Antibody variants against a HicB-like antitoxin

The target is the HicB-like antitoxin of toxin-antitoxin system domain-containing protein, from Bacteria candidate phyla.

Target sequence: MKKTIKELQFKVIIEQDEDGWYVASVPELEGCYTQGKTVEQVRERIKEVIRLVLETDKTAIKAKLQHPISTPNFLGIEDISIQYA

Starting antibody Fv, with heavy and light chains each numbered sequentially: VH: QVQLVESGGGVVRPGRSLRLSCAASGFALRRYRMNWVRQAPGKGLEWVAYIFQFGDAKYYRDSVKGRFTISRDDSKNTLYLQMNSLRTEDTAVYYCARVNAVVYGRPHIVGYMDVWGLGTTVTVSS VL: DIVMTQSPLSLSVTPGEPASISCRSSQSLLNSKGLNKLDWYLQKPGHSPQLLIYLASNRFSGVPDRFSGSGSGTEYTLKISRVEAEDVGVYYCMQSVRKPYTFGQGTKLEIK

All structures and outcomes here are computed predictions, not measurements.

Problem 1. Heavy Arg106, in CDR-H3, has no steady contact with the target. What does R106G do?

Solution. Predicted binding is about the same. Glycine makes no steady contact either, so the side chain seems dispensable here. The starting design remains the incumbent, the best so far and the basis for each new candidate.

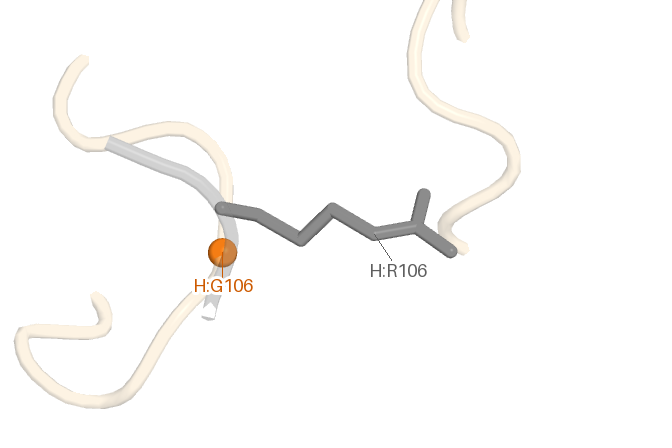
Heavy R106G, with the old side chain gray and the new orange; target residues, blue in other close-ups, are too distant to appear. Dashes in these pictures mark polar contacts in a single prediction; the text goes by what most predictions agree on, which may be fewer bonds.

Problem 2. Heavy Asp56, in CDR-H2, rests against target Trp21, hydrogen-bonds to target Gln35 and forms a salt bridge with target Arg45. How does D56E fare?

Solution. The model sees little difference, and the incumbent stays. Glutamate keeps these contacts, suggesting that a longer acidic side chain also fits.

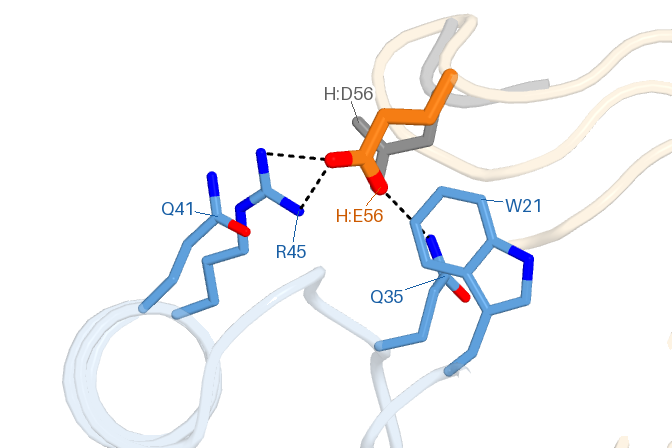
Heavy D56E with target Trp21, Gln35, Gln41 and Arg45.

Problem 3. Heavy Phe52, in CDR-H2, lies against Trp21 and Gln35 on the target's strands. What follows from F52V?

Solution. The modelled interaction gets weaker. The antibody cannot be placed reliably, perhaps because valine is too small to cover the surface the ring did.

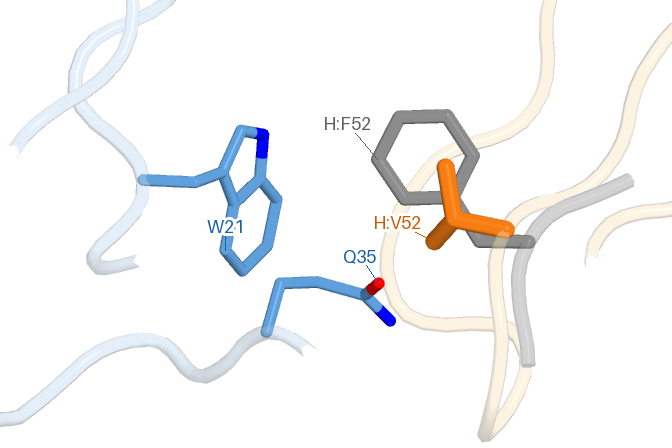
Heavy F52V with target Trp21 and Gln35.

Problem 4. What happens when heavy D56M replaces the aspartate that meets target Trp21, Gln35 and Arg45?

Solution. This is a predicted loss, with no dependable structure of the complex. Methionine is uncharged and hydrogen-bonds poorly, so it probably forfeits the polar contacts.

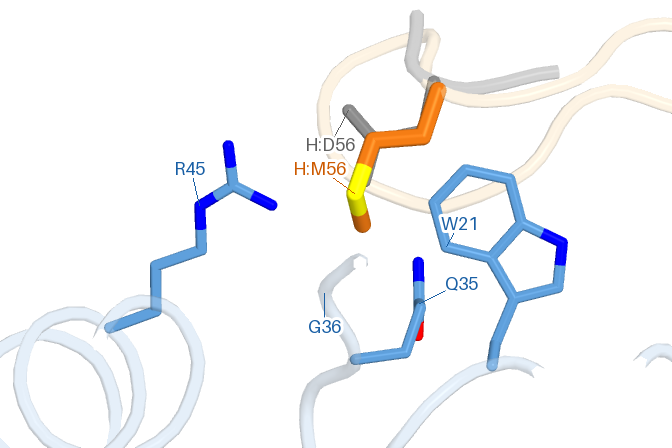
Heavy D56M with target Trp21, Gln35, Gly36 and Arg45.

Problem 5. Heavy D56K puts lysine at the same position, facing target Arg45. How does it compare?

Solution. By the model, this candidate is less likely to bind. Its placement is uncertain, but a positive charge would plausibly repel the arginine that aspartate attracts.

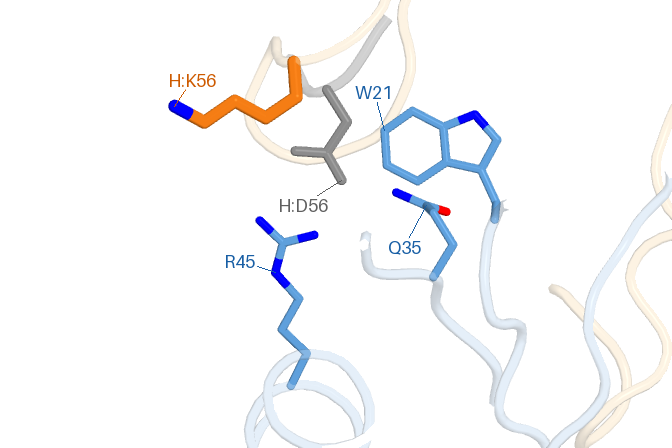
Heavy D56K, laid onto the earlier design's pose, with target Trp21, Gln35 and Arg45.

Problem 6. Heavy D56W swaps that aspartate for an aromatic residue beside target Trp21. What is the effect?

Solution. Predicted binding weakens, and no trustworthy arrangement emerges. Only glutamate has substituted without cost, which points to negative charge as the requirement.

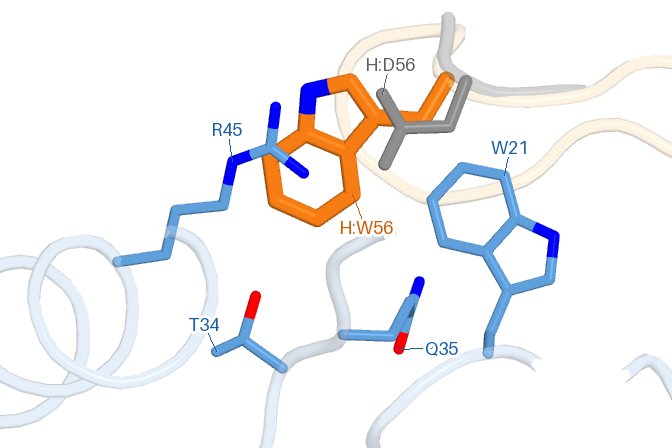
Heavy D56W with target Trp21, Thr34, Gln35 and Arg45.

Problem 7. Heavy Asn100, in CDR-H3, only grazes target Gly31 and Tyr33. What does N100Y change?

Solution. The prediction holds level, so the mutation is not kept. Tyrosine settles against target loop residues Glu30 and Gly31, but this extra contact apparently adds little.

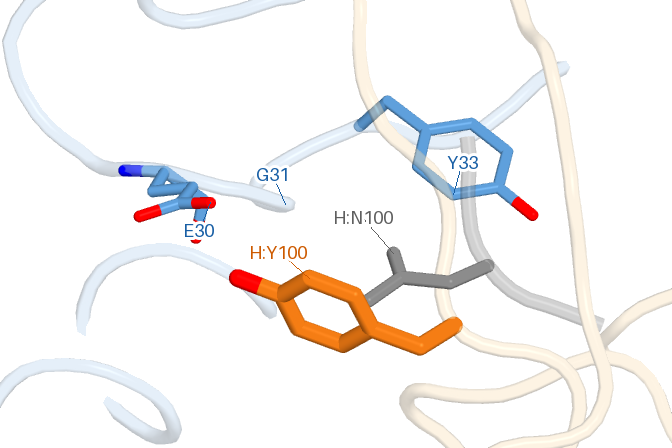
Heavy N100Y with target Glu30, Gly31 and Tyr33.

Problem 8. Heavy Ile109, in CDR-H3, sits against target Val23 and Tyr33. How does I109F fare?

Solution. Modelled binding is essentially unchanged, and isoleucine stays. Phenylalanine keeps target Tyr33 but loses Val23; in this setting, another hydrophobic residue seems adequate.

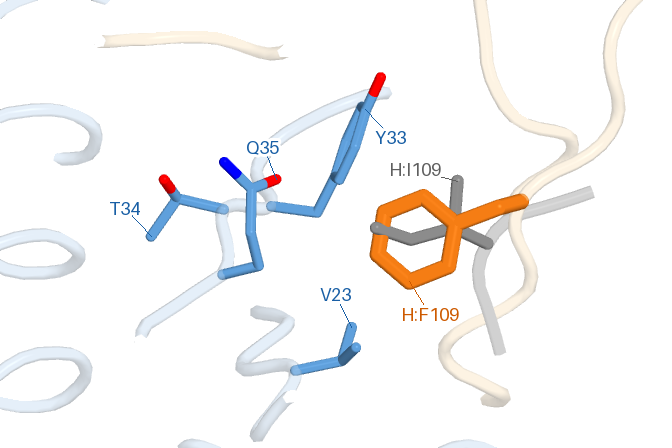
Heavy I109F with target Val23, Tyr33, Thr34 and Gln35.

Problem 9. Heavy Gly111, in CDR-H3, makes no consistent target contact. What comes of G111F?

Solution. The predicted gain is large, and this candidate becomes the incumbent. The ring packs against target Val23 and Tyr33, probably burying hydrophobic surface that glycine cannot reach. Target Tyr33 loses heavy Ile109 but gains packing from heavy Tyr32 and a backbone hydrogen bond from heavy Arg33. Heavy Tyr59 also hydrogen-bonds to target Asp19, suggesting that the wider interface resettles.

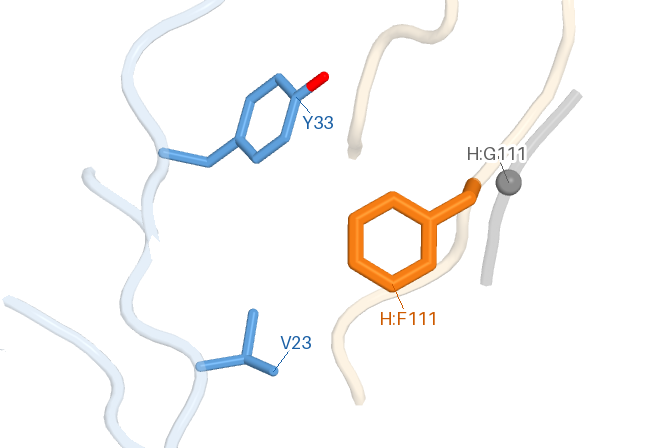
Heavy G111F, with the old binder laid onto the new pose, beside target Val23 and Tyr33.

Problem 10. Light Asn31, in CDR-L1, has no regular partner on the target. What does N31K do?

Solution. The modelled interaction gets weaker. Lysine merely brushes target Glu18, while light Lys33 loses its salt bridge to target Glu15, and heavy Gln53 replaces heavy Tyr32 against target Tyr33. The added charge may disturb a more useful pairing nearby.

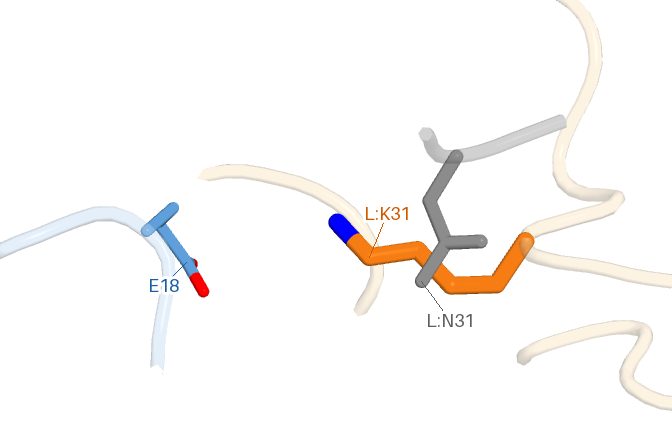
Light N31K with target Glu18.

Problem 11. Heavy Tyr32, in CDR-H1, leans on target Tyr33. How does Y32F compare?

Solution. Neither gain nor loss is predicted, so tyrosine stays. Phenylalanine only skims target Gly31 and Tyr33, and heavy Ile109 trades target Ile13 and Ala24 for Tyr33. The hydroxyl appears inessential.

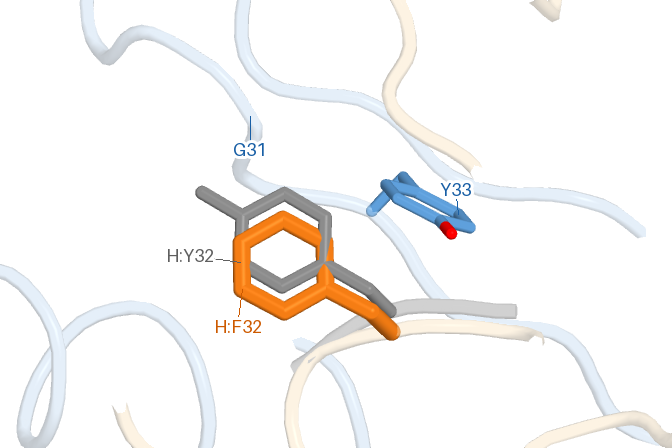
Heavy Y32F with target Gly31 and Tyr33.

Problem 12. Heavy Ile109 now contacts target Ile13, Glu15, Val23, Ala24 and Ser25, with a backbone hydrogen bond to that glutamate. What follows from I109Y?

Solution. The result is a predicted loss. Tyrosine retains only the packing against target Glu15 and Val23. Heavy Tyr59 loses its bond to target Asp19, although heavy Ala28 and His108 gain contacts. Phenylalanine was tolerated before G111F, so either the hydroxyl or a now tighter site may be responsible.

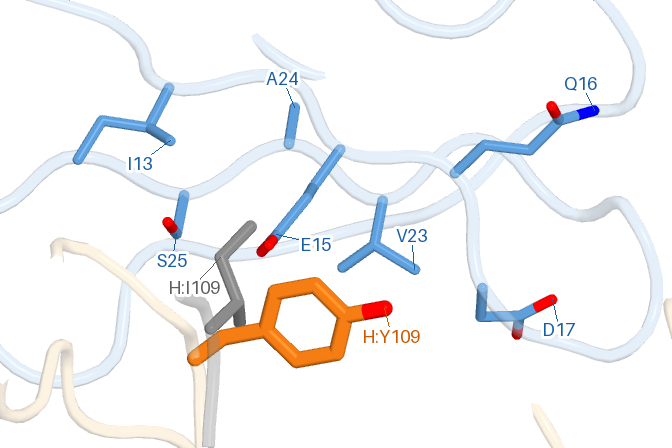
Heavy I109Y with target Ile13, Glu15, Val23, Ala24 and Ser25.

Problem 13. Heavy Val99, in CDR-H3, makes a backbone hydrogen bond to target Tyr33. What is the effect of V99W?

Solution. Binding becomes less likely, by the model. That bond survives, but heavy His108 loses its hydrogen bond to target Glu15, and heavy Ile109 leaves target Ile13 and Ala24 for Tyr33. Tryptophan's bulk may distort the loop.

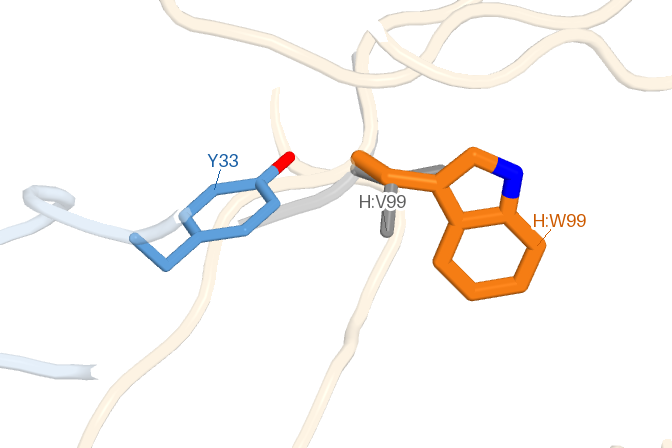
Heavy V99W with target Tyr33.

Problem 14. Light Lys33, in CDR-L1, forms a salt bridge with target Glu15. How does K33Y fare?

Solution. Predicted binding weakens. Tyrosine hardly reaches the glutamate, and heavy Tyr32 and Ile109 give up some contacts. The missing charge pair is a likely cause, as with light N31K.

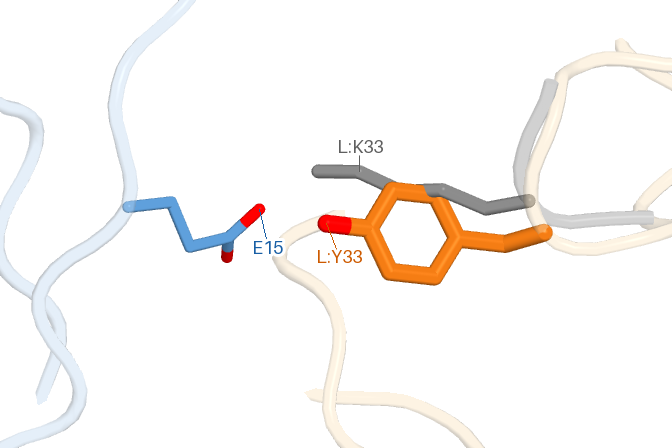
Light K33Y, with the old binder laid onto the new pose, beside target Glu15.

Problem 15. Heavy I109K replaces the isoleucine lying across target Ile13, Glu15, Val23, Ala24 and Ser25. What happens?

Solution. The predicted loss is large, and the model cannot settle on a bound position. Burying a charge against hydrophobic strand residues probably costs more than the nearby glutamate could repay.

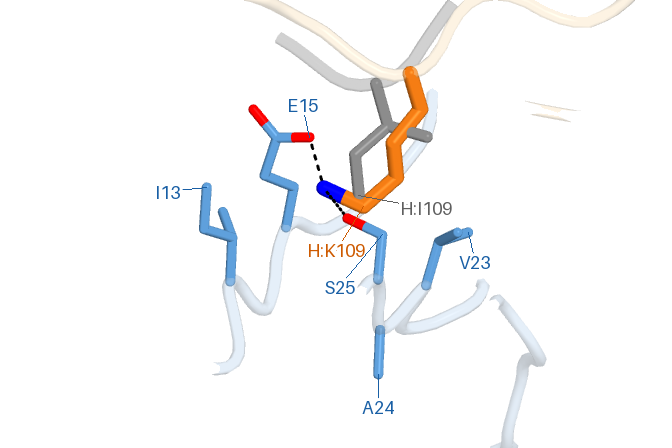
Heavy I109K with target Ile13, Glu15, Val23, Ala24 and Ser25.

Problem 16. Heavy Pro107, in CDR-H3, rests on target Ile13. What does P107T do?

Solution. The modelled interaction gets stronger, and the mutation joins G111F in the incumbent. Threonine meets target loop residue Ile77 instead, and heavy Gln53 gains packing against target Tyr33. Removing proline's backbone constraint may let CDR-H3 fit more comfortably.

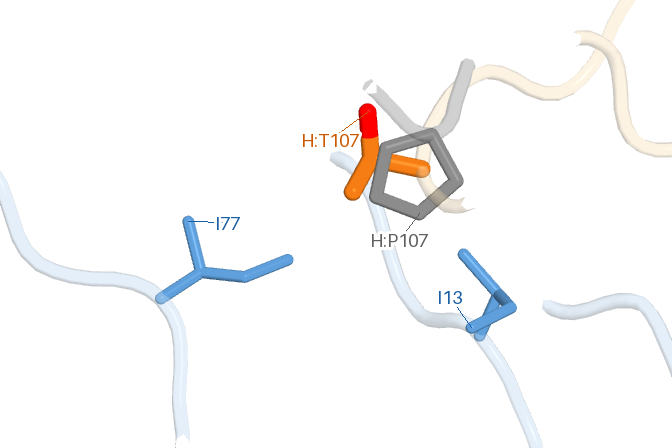
Heavy P107T with target Ile13 and Ile77.

Problem 17. Heavy Arg106 now makes glancing contact with target Ile13. How does R106G fare in this incumbent?

Solution. It brings a predicted gain and is kept. Glycine only brushes target Ile13 and Ile77, so contacts do not explain the result. Since the same mutation was neutral in the starting design, its flexibility or small size may help only in the altered loop.

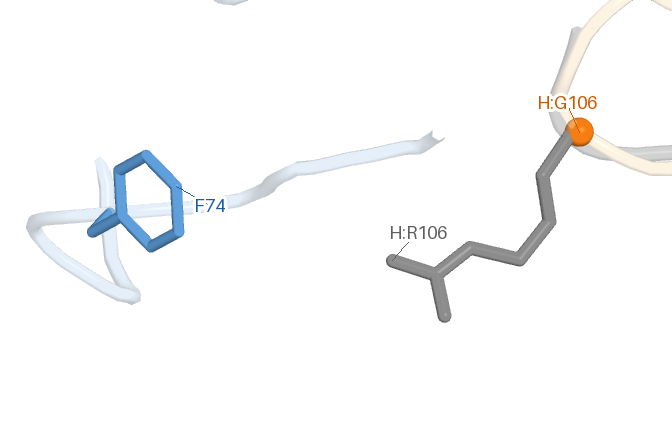
Heavy R106G with target Phe74.

The best design overall carries heavy G111F, P107T and R106G. By the model, it is far more likely to bind than the start, and its interface is confidently predicted.

Final sequence: VH: QVQLVESGGGVVRPGRSLRLSCAASGFALRRYRMNWVRQAPGKGLEWVAYIFQFGDAKYYRDSVKGRFTISRDDSKNTLYLQMNSLRTEDTAVYYCARVNAVVYGGTHIVFYMDVWGLGTTVTVSS VL: DIVMTQSPLSLSVTPGEPASISCRSSQSLLNSKGLNKLDWYLQKPGHSPQLLIYLASNRFSGVPDRFSGSGSGTEYTLKISRVEAEDVGVYYCMQSVRKPYTFGQGTKLEIK

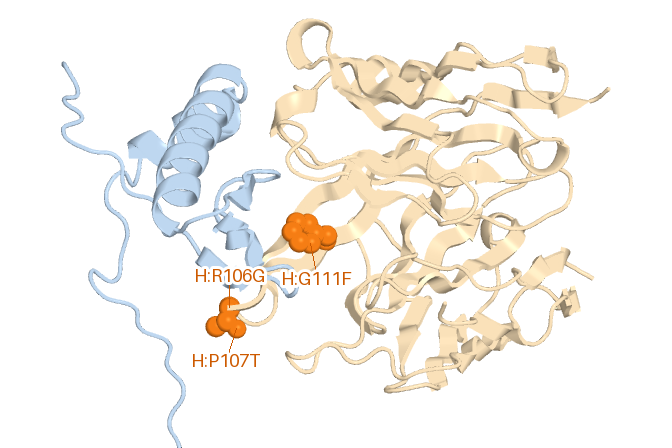
The whole final complex, with the target pale blue, the binder pale orange and side chains that differ from the start as orange spheres.

The predictions favor hydrophobic cover for the target's strands: an aromatic ring at heavy 111 against target Val23 and Tyr33, isoleucine at heavy 109 across target Ile13 and Val23 to Ser25, and phenylalanine at heavy 52 against target Trp21 and Gln35. Around these they favor complementary charges, with an acid at heavy 56 for target Arg45 and lysine at light 33 for target Glu15. With heavy Phe111 present, they prefer threonine at heavy 107 and, alongside it, glycine at heavy 106.

They disfavor removing either charge, shrinking heavy 52 to valine, and putting tryptophan at heavy 99, lysine at light 31, or tyrosine and especially lysine at heavy 109.